Client: What is the target?

Consultant: A CBM20 domain-containing protein from an unclassified Corynebacterium, possibly just one domain of it.

Client: Here are the sequences.

Target: MSLGAQFPTLKEANSQDFVKIQLNLALNEPTKVYYTVQAEGVWEKREDSPQFDLGTWETFVCDIALPQLFAVCKYEQVALTRSRQLMHARFSLETESRFVGDIRQRLRSENA

Starting nanobody: QVQLVESGGGLVQPGGSLRLSCAASGFTASKYSMAWFRQAPGKEREGVSWLSPYDGKTTYVDSVKDRFTISRHNANNTVYLQMNMLKPEDTAIYYCAATRNYSDEPLPLWWQYWGQGTQVTVSS

Here is the predicted structure of the unmutated complex.
């Protein structure tokens, strides 16, 4: 199982009135892709919302958006595999935590 | 527009060396994850090496480790793959790729931009 995430830079997030983040799951073995699941979130900013700084951006991506998208991906994966009789990839809390941790480290490196 | 252009492929004898180049335009390569992929006839495209934009970490598949070196030269916005001790099984089309996506594995699915590929053939 492989995970990928797409999200804007801090500058891009601050230049728009919304934030769009995608989380993708691929069931693969080892390079062959059997299926993919995508979760996409769109968060609209209020007119008077403060701009993100480096800390609030990290918190939003890693502690708010990605956990929600993981929940969506898990739900969609169960629905897809049951309705199409496909193999089910196992999610673990360790896998989710490790992936989010890697993204957090990347975001902190961008800001160093 | 984002473009990646590979060059440096060719025919080489076993044990020889080649240096592939990937010229990037339309974006700053040092801000992207950069990678080399390859595809042998009848096989799926596989990751060979990739370079993190932020910590400079280089990663290699086991089959090319200690023989291939990925590097980036910011002045000319170009990524290189130095290939040494080439073997017939290294024969493939080599592709440069770039992405802003984060991924835990080098699947082609996670990469946004691709070059046209350059042929590398290792035979006597």
């Amino acid at each position: 199982m492989s995970l990928g995430a797409q999200f804007p830079t801090l500058k891009e997030a601050n230049s728009q009135d919304f934030v769009k983040i995608q989380l993708n799951l691929a069931l693969n073995e080892p390079t062959k892709v059997y299926y993919t699941v995508q979760a996409e979130g769109v968060w609209e900013k209020r007119e008077d919302s403060p701009q993100f700084d480096l800390g609030t951006w990290e918190t939003f991506v890693c502690d708010i958006a990605l956990p929600q998208l993981f929940a969506v991906c898990k739900y969609e994966q169960v629905a897809l595999t049951r309705s199409r009789q496909l193999m089910h990839a196992r999610f673990s809390l360790e896998t989710e935590s490790r992936f989010v941790g890697d993204i957090r480290q990347r975001l902190r490196s961008e800001n160093a | 527009q984002v473009q990646l252009v590979e060059s440096g492929g060719g025919l080489v004898q076993p044990g020889g060396s080649l240096r592939l180049s990937c010229a990037a335009s339309g974006f700053t390569a040092s801000k992207y994850s950069m990678a080399w992929f390859r595809q042998a006839p009848g096989k799926e495209r596989e990751g060979v090496s990739w370079l993190s934009p932020y910590d400079g970490k280089t990663t290699y598949v086991d089959s090319v480790k200690d023989r291939f070196t990925i590097s980036r030269h910011n002045a000319n916005n170009t990524v290189y793959l130095q290939m040494n001790m080439l073997k017939p099984e290294d024969t493939a089309i080599y592709y440069c790729a770039a992405t802003r996506n984060y991924s835990d594995e080098p699947l082609p699915l996670w990469w946004q931009y691709w070059g046209q590929g350059t042929q590398v053939t290792v035979s006597s």

Where is the site?

Consultant: It combines the target's opening strand around S2 to Q6, a strand and loop around Q22 to N28, and a helix from F99 to E110. The binder's CDR3 makes most of the contact. Numbering is sequential along each chain, with no antibody scheme. Every structure, gain, loss and tie here is computed rather than measured. We call the best design so far the parent.

Client: Is S33E in the binder bad news for binding?

Consultant: Neither good nor bad, by prediction. This CDR1 serine has no steady contact, and glutamate only grazes target R106. Binder R100 gains a salt bridge to target E110, without evident benefit. The parent stays.

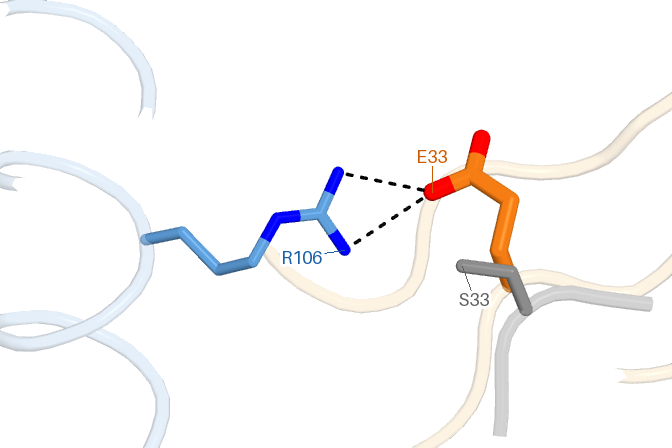
S33E near target R106, with the old side chain gray, the new one orange and target residues blue. In every panel, a dashed line is a polar contact in that particular model; the text goes by what most predictions agree on, which may be fewer bonds.

Client: How would you classify the effect of S103D+D104N+L107Y on binding?

Consultant: Sharply decreased, as predicted. In the parent, D104 hydrogen-bonds to target S2 and L3, L107 rests against target S2 and N28, and S103 makes little contact. The variant has no reliable modelled pose, so I cannot single out a substitution.

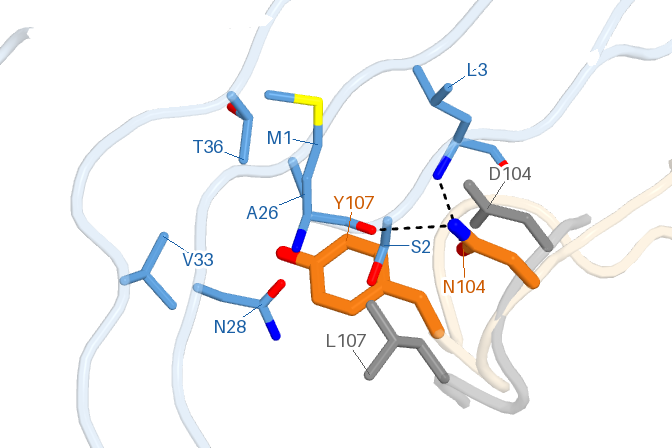
D104N+L107Y with target S2, L3 and N28.

Client: If Y102F were built, would it beat the parent?

Consultant: Probably not; they are predicted to be even. Phenylalanine loses the hydrogen bond to target D102 but keeps the backbone pairing with A5, and lies against the target's F7, F99, I103 and R106. The hydroxyl seems dispensable in this largely hydrophobic patch.

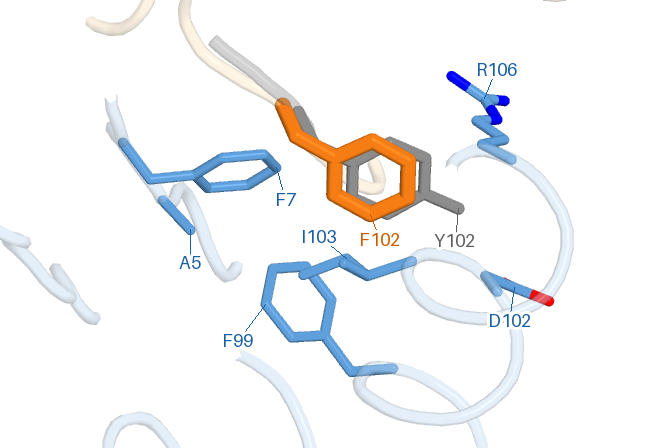
Y102F among target A5, F7, F99, D102, I103 and R106.

Client: Does Y102L+E105Y+L107Y hurt binding?

Consultant: Yes, it is predicted to, and no dependable pose emerges. It replaces Y102 against the target helix, along with E105, which hydrogen-bonds to target N28, and L107 beside it. Two tyrosines may crowd that area, but their effect cannot be separated from the leucine's.

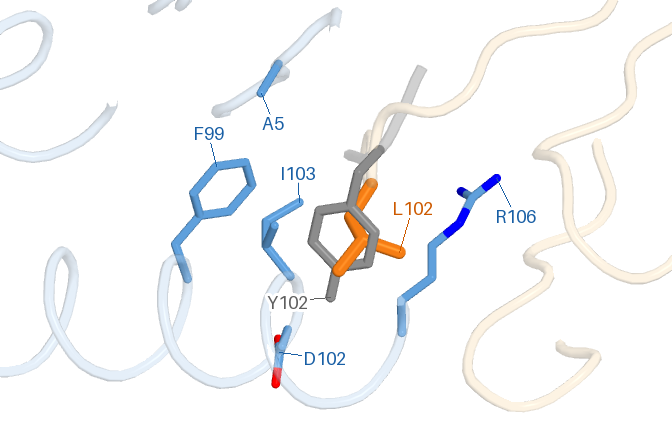
Y102L with target A5, F99, D102 and I103.

Client: Does D104S increase binding, decrease it or leave it unchanged?

Consultant: The prediction is a decrease. Aspartate hydrogen-bonds to target S2 and pairs its backbone with L3; with serine, the pose becomes uncertain. This parent may depend on the aspartate to hold CDR3 against the strand.

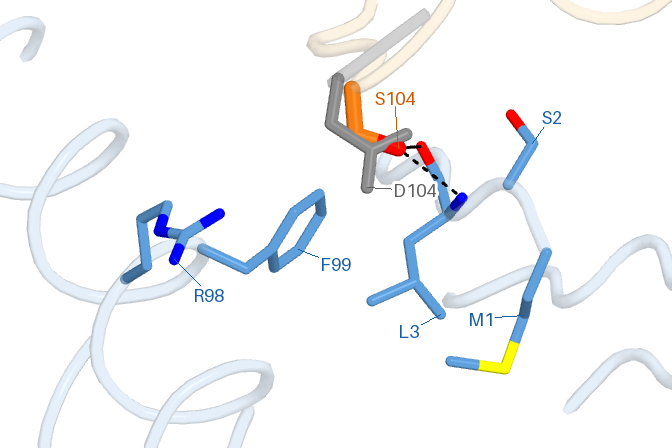
D104S beside target S2 and L3.

Client: Would an S103F variant outdo the parent?

Consultant: Most likely, yes, by a large predicted margin. Serine grazes target L3 and G4, and phenylalanine adds only a light touch on F99. Binder Y102 gains target F7 but loses F99 and its bond to D102, while binder N101 loosens from target Q6. These contacts do not explain so large a gain; perhaps the ring helps shape the loop. This becomes the parent.

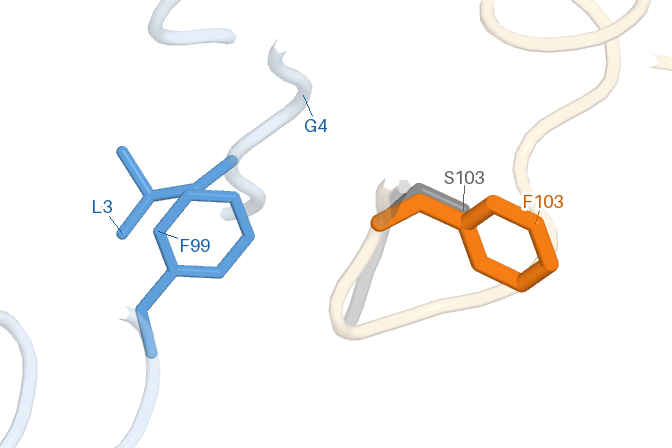
S103F near target L3, G4 and F99.

Client: Is S30R+N101W+D104S bad news?

Consultant: No, the prediction is good news. N101 only skims target A5 and Q6, whereas tryptophan spreads across G4, A5, Q6, Q22 and N24. Binder S104 gives up target S2 but retains the backbone pairing with L3, and position 30 in CDR1 has no steady contact either way. The broad ring is a plausible contributor, though it is not isolated. All three substitutions carry forward.

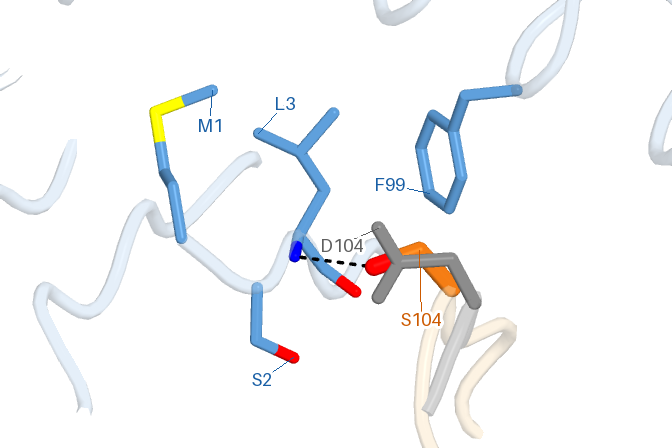
D104S with target S2, L3 and F99.

Client: How do you classify Y102D+E105N?

Consultant: Predicted binding is greatly decreased, with no trustworthy pose. The parent's Y102 covers target F7, I103 and R106, and its E105 bonds to target N28. Burying a charge in that hydrophobic patch is probably costly, although E105N could contribute.

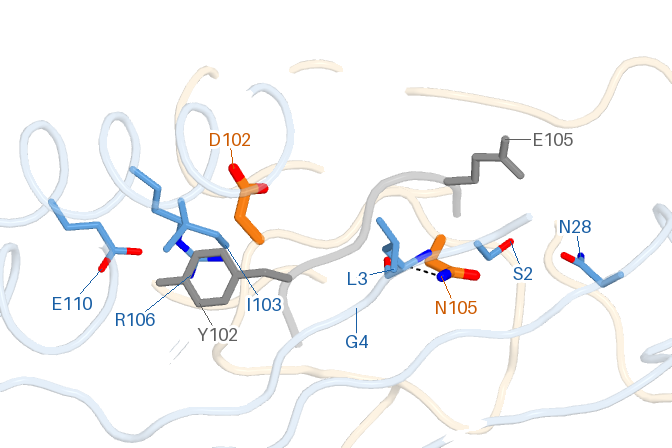
Y102D+E105N with target S2, N28, I103, R106 and E110.

Client: Would Y54P+S104P+L109R beat the parent?

Consultant: Probably not; it is predicted to fall far short, without a settled pose. In the parent, Y54 in CDR2 meets target E110, L109 meets target V33, and S104 pairs with target L3. Proline lacks a backbone NH and could disrupt that pairing, but the other substitutions remain suspects.

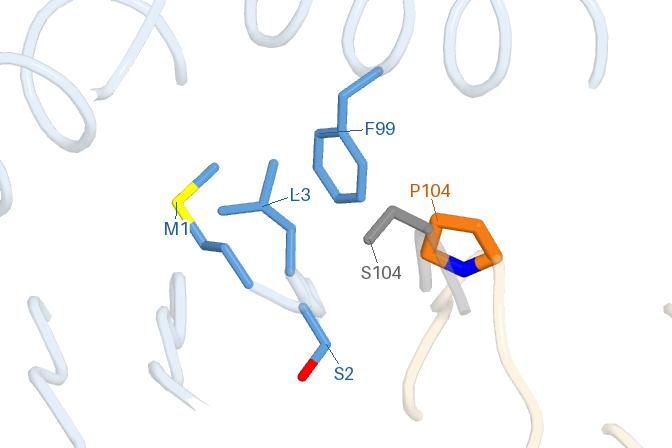
S104P beside target S2, L3 and F99.

Client: Is F103Y+L107P harmful?

Consultant: Yes, severely so in the prediction, and the binder cannot be placed reliably. Tyrosine adds a hydroxyl near target L3, G4 and F99, while proline replaces the leucine resting on target S2 and N28. Proline might distort CDR3, but neither substitution is tested alone.

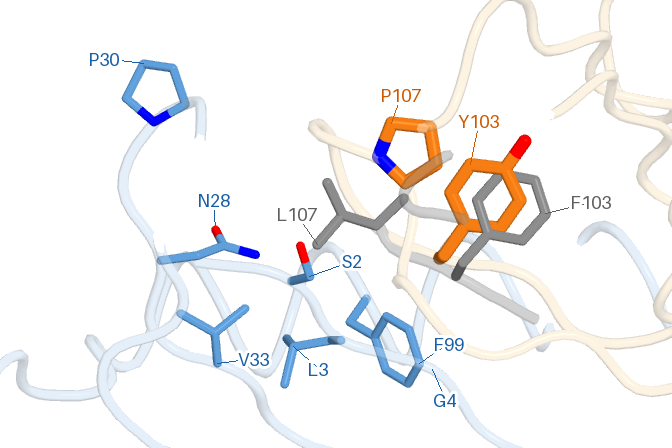
F103Y+L107P with target S2, L3, G4, N28 and F99.

Client: Which way does F103P+S104D move binding?

Consultant: Down, by prediction. Aspartate restores the hydrogen bond to target S2, and binder D55 gains one to target S109. Proline still brushes target L3 and G4 but misses F99. The added hydrogen bonds apparently fail to compensate.

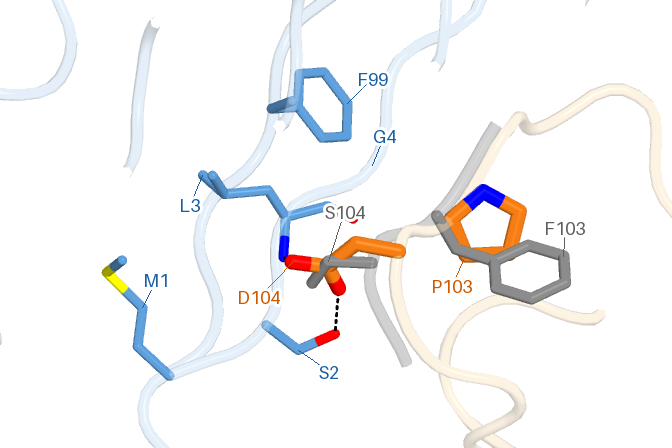
F103P+S104D with target S2, L3, G4 and F99.

Client: Would S104D alone beat the parent?

Consultant: Probably not; I expect a tie. The bond to target S2 returns and the L3 pairing persists. That points to F103P as the previous variant's problem. It also suggests that the aspartate, useful in the starting design, is optional in this parent, which keeps S104.

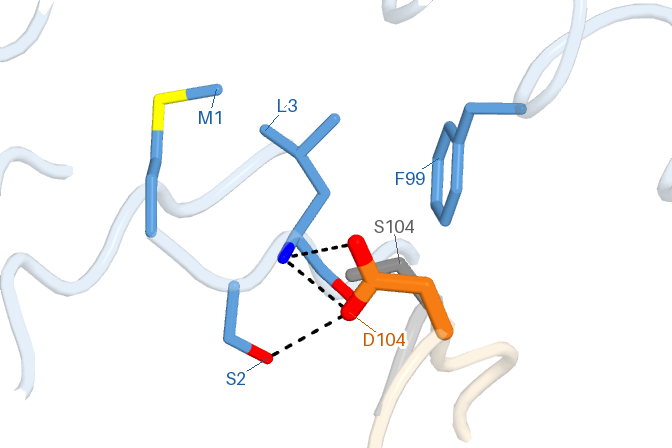
S104D beside target S2, L3 and F99.

Client: Is S52A+Y54D bad for binding?

Consultant: No, it is predicted to be neutral. Position 52 makes no steady contact before or after. Binder D54 still touches target E110, despite their like charges, which suggests a forgiving edge of the interface. The parent stands.

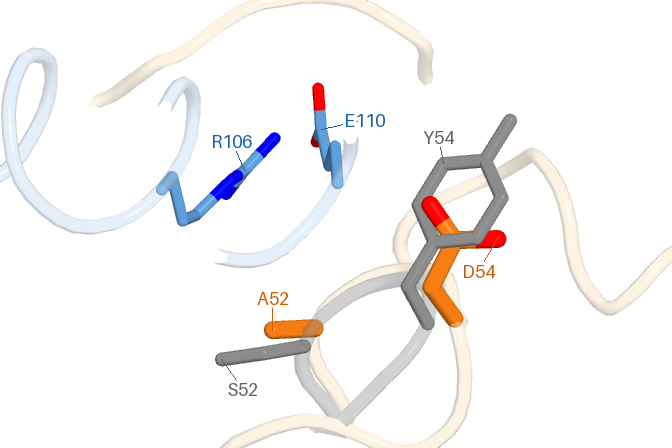
S52A+Y54D near target R106 and E110.

Client: How would you classify W110S?

Consultant: As a large predicted decrease. The tryptophan hydrogen-bonds to target S2 and covers S2, L3, G4 and N24. With serine the pose shifts: it bonds to target E76 instead, and binder Y102 loses target F7, R106 and E110. The big ring appears to anchor the whole arrangement.

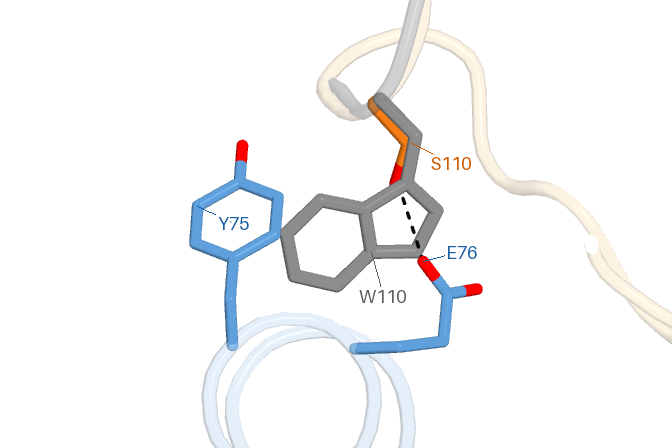
W110S near target Y75 and E76, with the old binder laid onto the new pose.

Client: Would Y54G+S104G+L107P bind better than the parent?

Consultant: Probably not; the prediction is far worse, with no credible pose. The parent's side chains here touch target E110, F99, S2 and N28. Glycine may loosen the segment paired with target L3, and L107P appears in a second poor variant, though again in company.

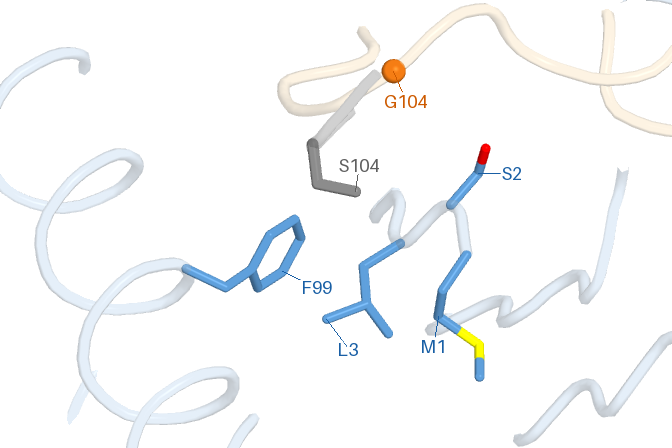
S104G with target S2, L3 and F99.

Client: Does S33E+Y54F+E105S damage binding?

Consultant: No, predicted binding is about level. Binder E33 turns a faint contact with target R106 into a salt bridge, and F54 touches both R106 and E110. Binder S105 bonds to target S2, giving up glutamate's bond to N28. These changes may offset one another or simply matter little, and none is kept.

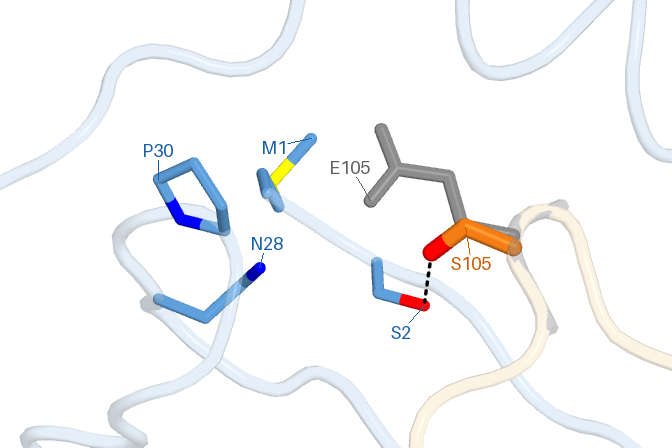
E105S near target S2, N28 and P30.

Client: What is the effect of Y102V+W111F?

Consultant: Predicted binding increases. Valine loses tyrosine's bond to target E110, but keeps the A5 backbone pairing and the contacts with target F7, I103 and R106, and adds F99. Binder S33 now bonds to target R106, and Y54 reaches target S109. A compact hydrophobic side chain may let the helix sit closer. Position 111 has no steady contact but could influence the loop, so the pair shares the credit and forms the new parent.

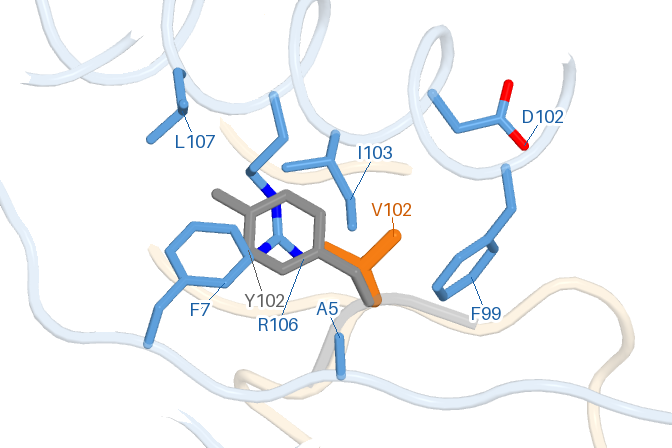
Y102V among target A5, F7, F99, I103 and R106.

Client: Would Y54H+L109R overtake that parent?

Consultant: Probably not; they come out even in the prediction. Histidine keeps tyrosine's contacts with target S109 and E110, while arginine trades leucine's contact with target V33 for T36. Both positions seem tolerant.

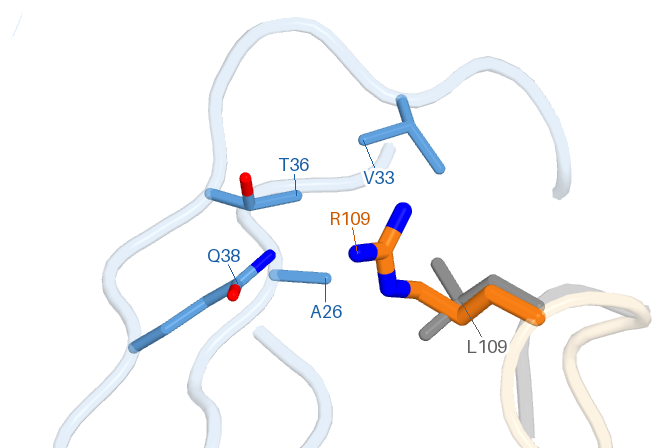
L109R near target V33 and T36.

Client: Is F103L+L109Y bad news?

Consultant: Yes, by prediction. Leucine grazes the same target residues as phenylalanine, and tyrosine extends from target V33 to A26 and T36. Binder K57 gains a salt bridge to target D102, and binder S104 and E105 add strand contacts. However, binder S33 and W101 lose their bonds to target R106 and Q6, and V102 loses target F99. Removing the ring at 103 may unsettle the loop, though L109Y could be responsible.

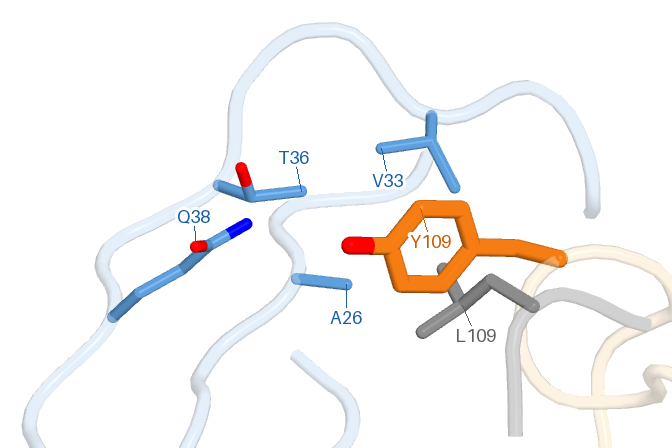
L109Y with target A26, V33 and T36.

Client: Which design is best overall?

Consultant: The one carrying S30R+N101W+Y102V+S103F+D104S+W111F. It is predicted to bind far better than the start, with a confidently modelled interface.

Final design: QVQLVESGGGLVQPGGSLRLSCAASGFTARKYSMAWFRQAPGKEREGVSWLSPYDGKTTYVDSVKDRFTISRHNANNTVYLQMNMLKPEDTAIYYCAATRWVFSEPLPLWFQYWGQGTQVTVSS

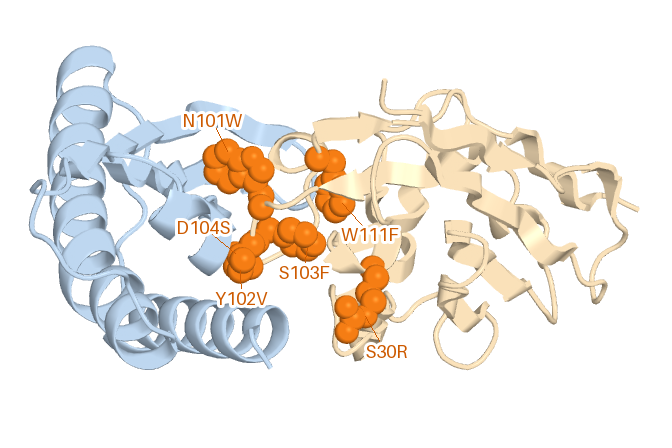
The final complex, with the target pale blue, the binder pale orange and the side chains changed from the start as orange spheres.

Client: So what does this target want from a binder?

Consultant: The predictions favor a CDR3 whose backbone pairs with target A5 and L3 through binder positions 102 and 104. They favor tryptophan at 110 over the target's opening strand, and phenylalanine at 103 despite its light contact. The best design also has a broad ring at 101, reaching target Q22 and N24, and a compact hydrophobic residue at 102, facing target F7, F99 and I103, though each arrives with other substitutions. Serine or aspartate serves at 104 in the improved loop.

Binder positions 54 and 109 accept several side chains, and extra salt bridges bring no evident gain. The predictions argue against serine at 110 and proline at 103. Less certainly, since the evidence comes from combinations, they argue against aspartate at 102, proline or glycine at 104, and proline or tyrosine in place of the binder's L107.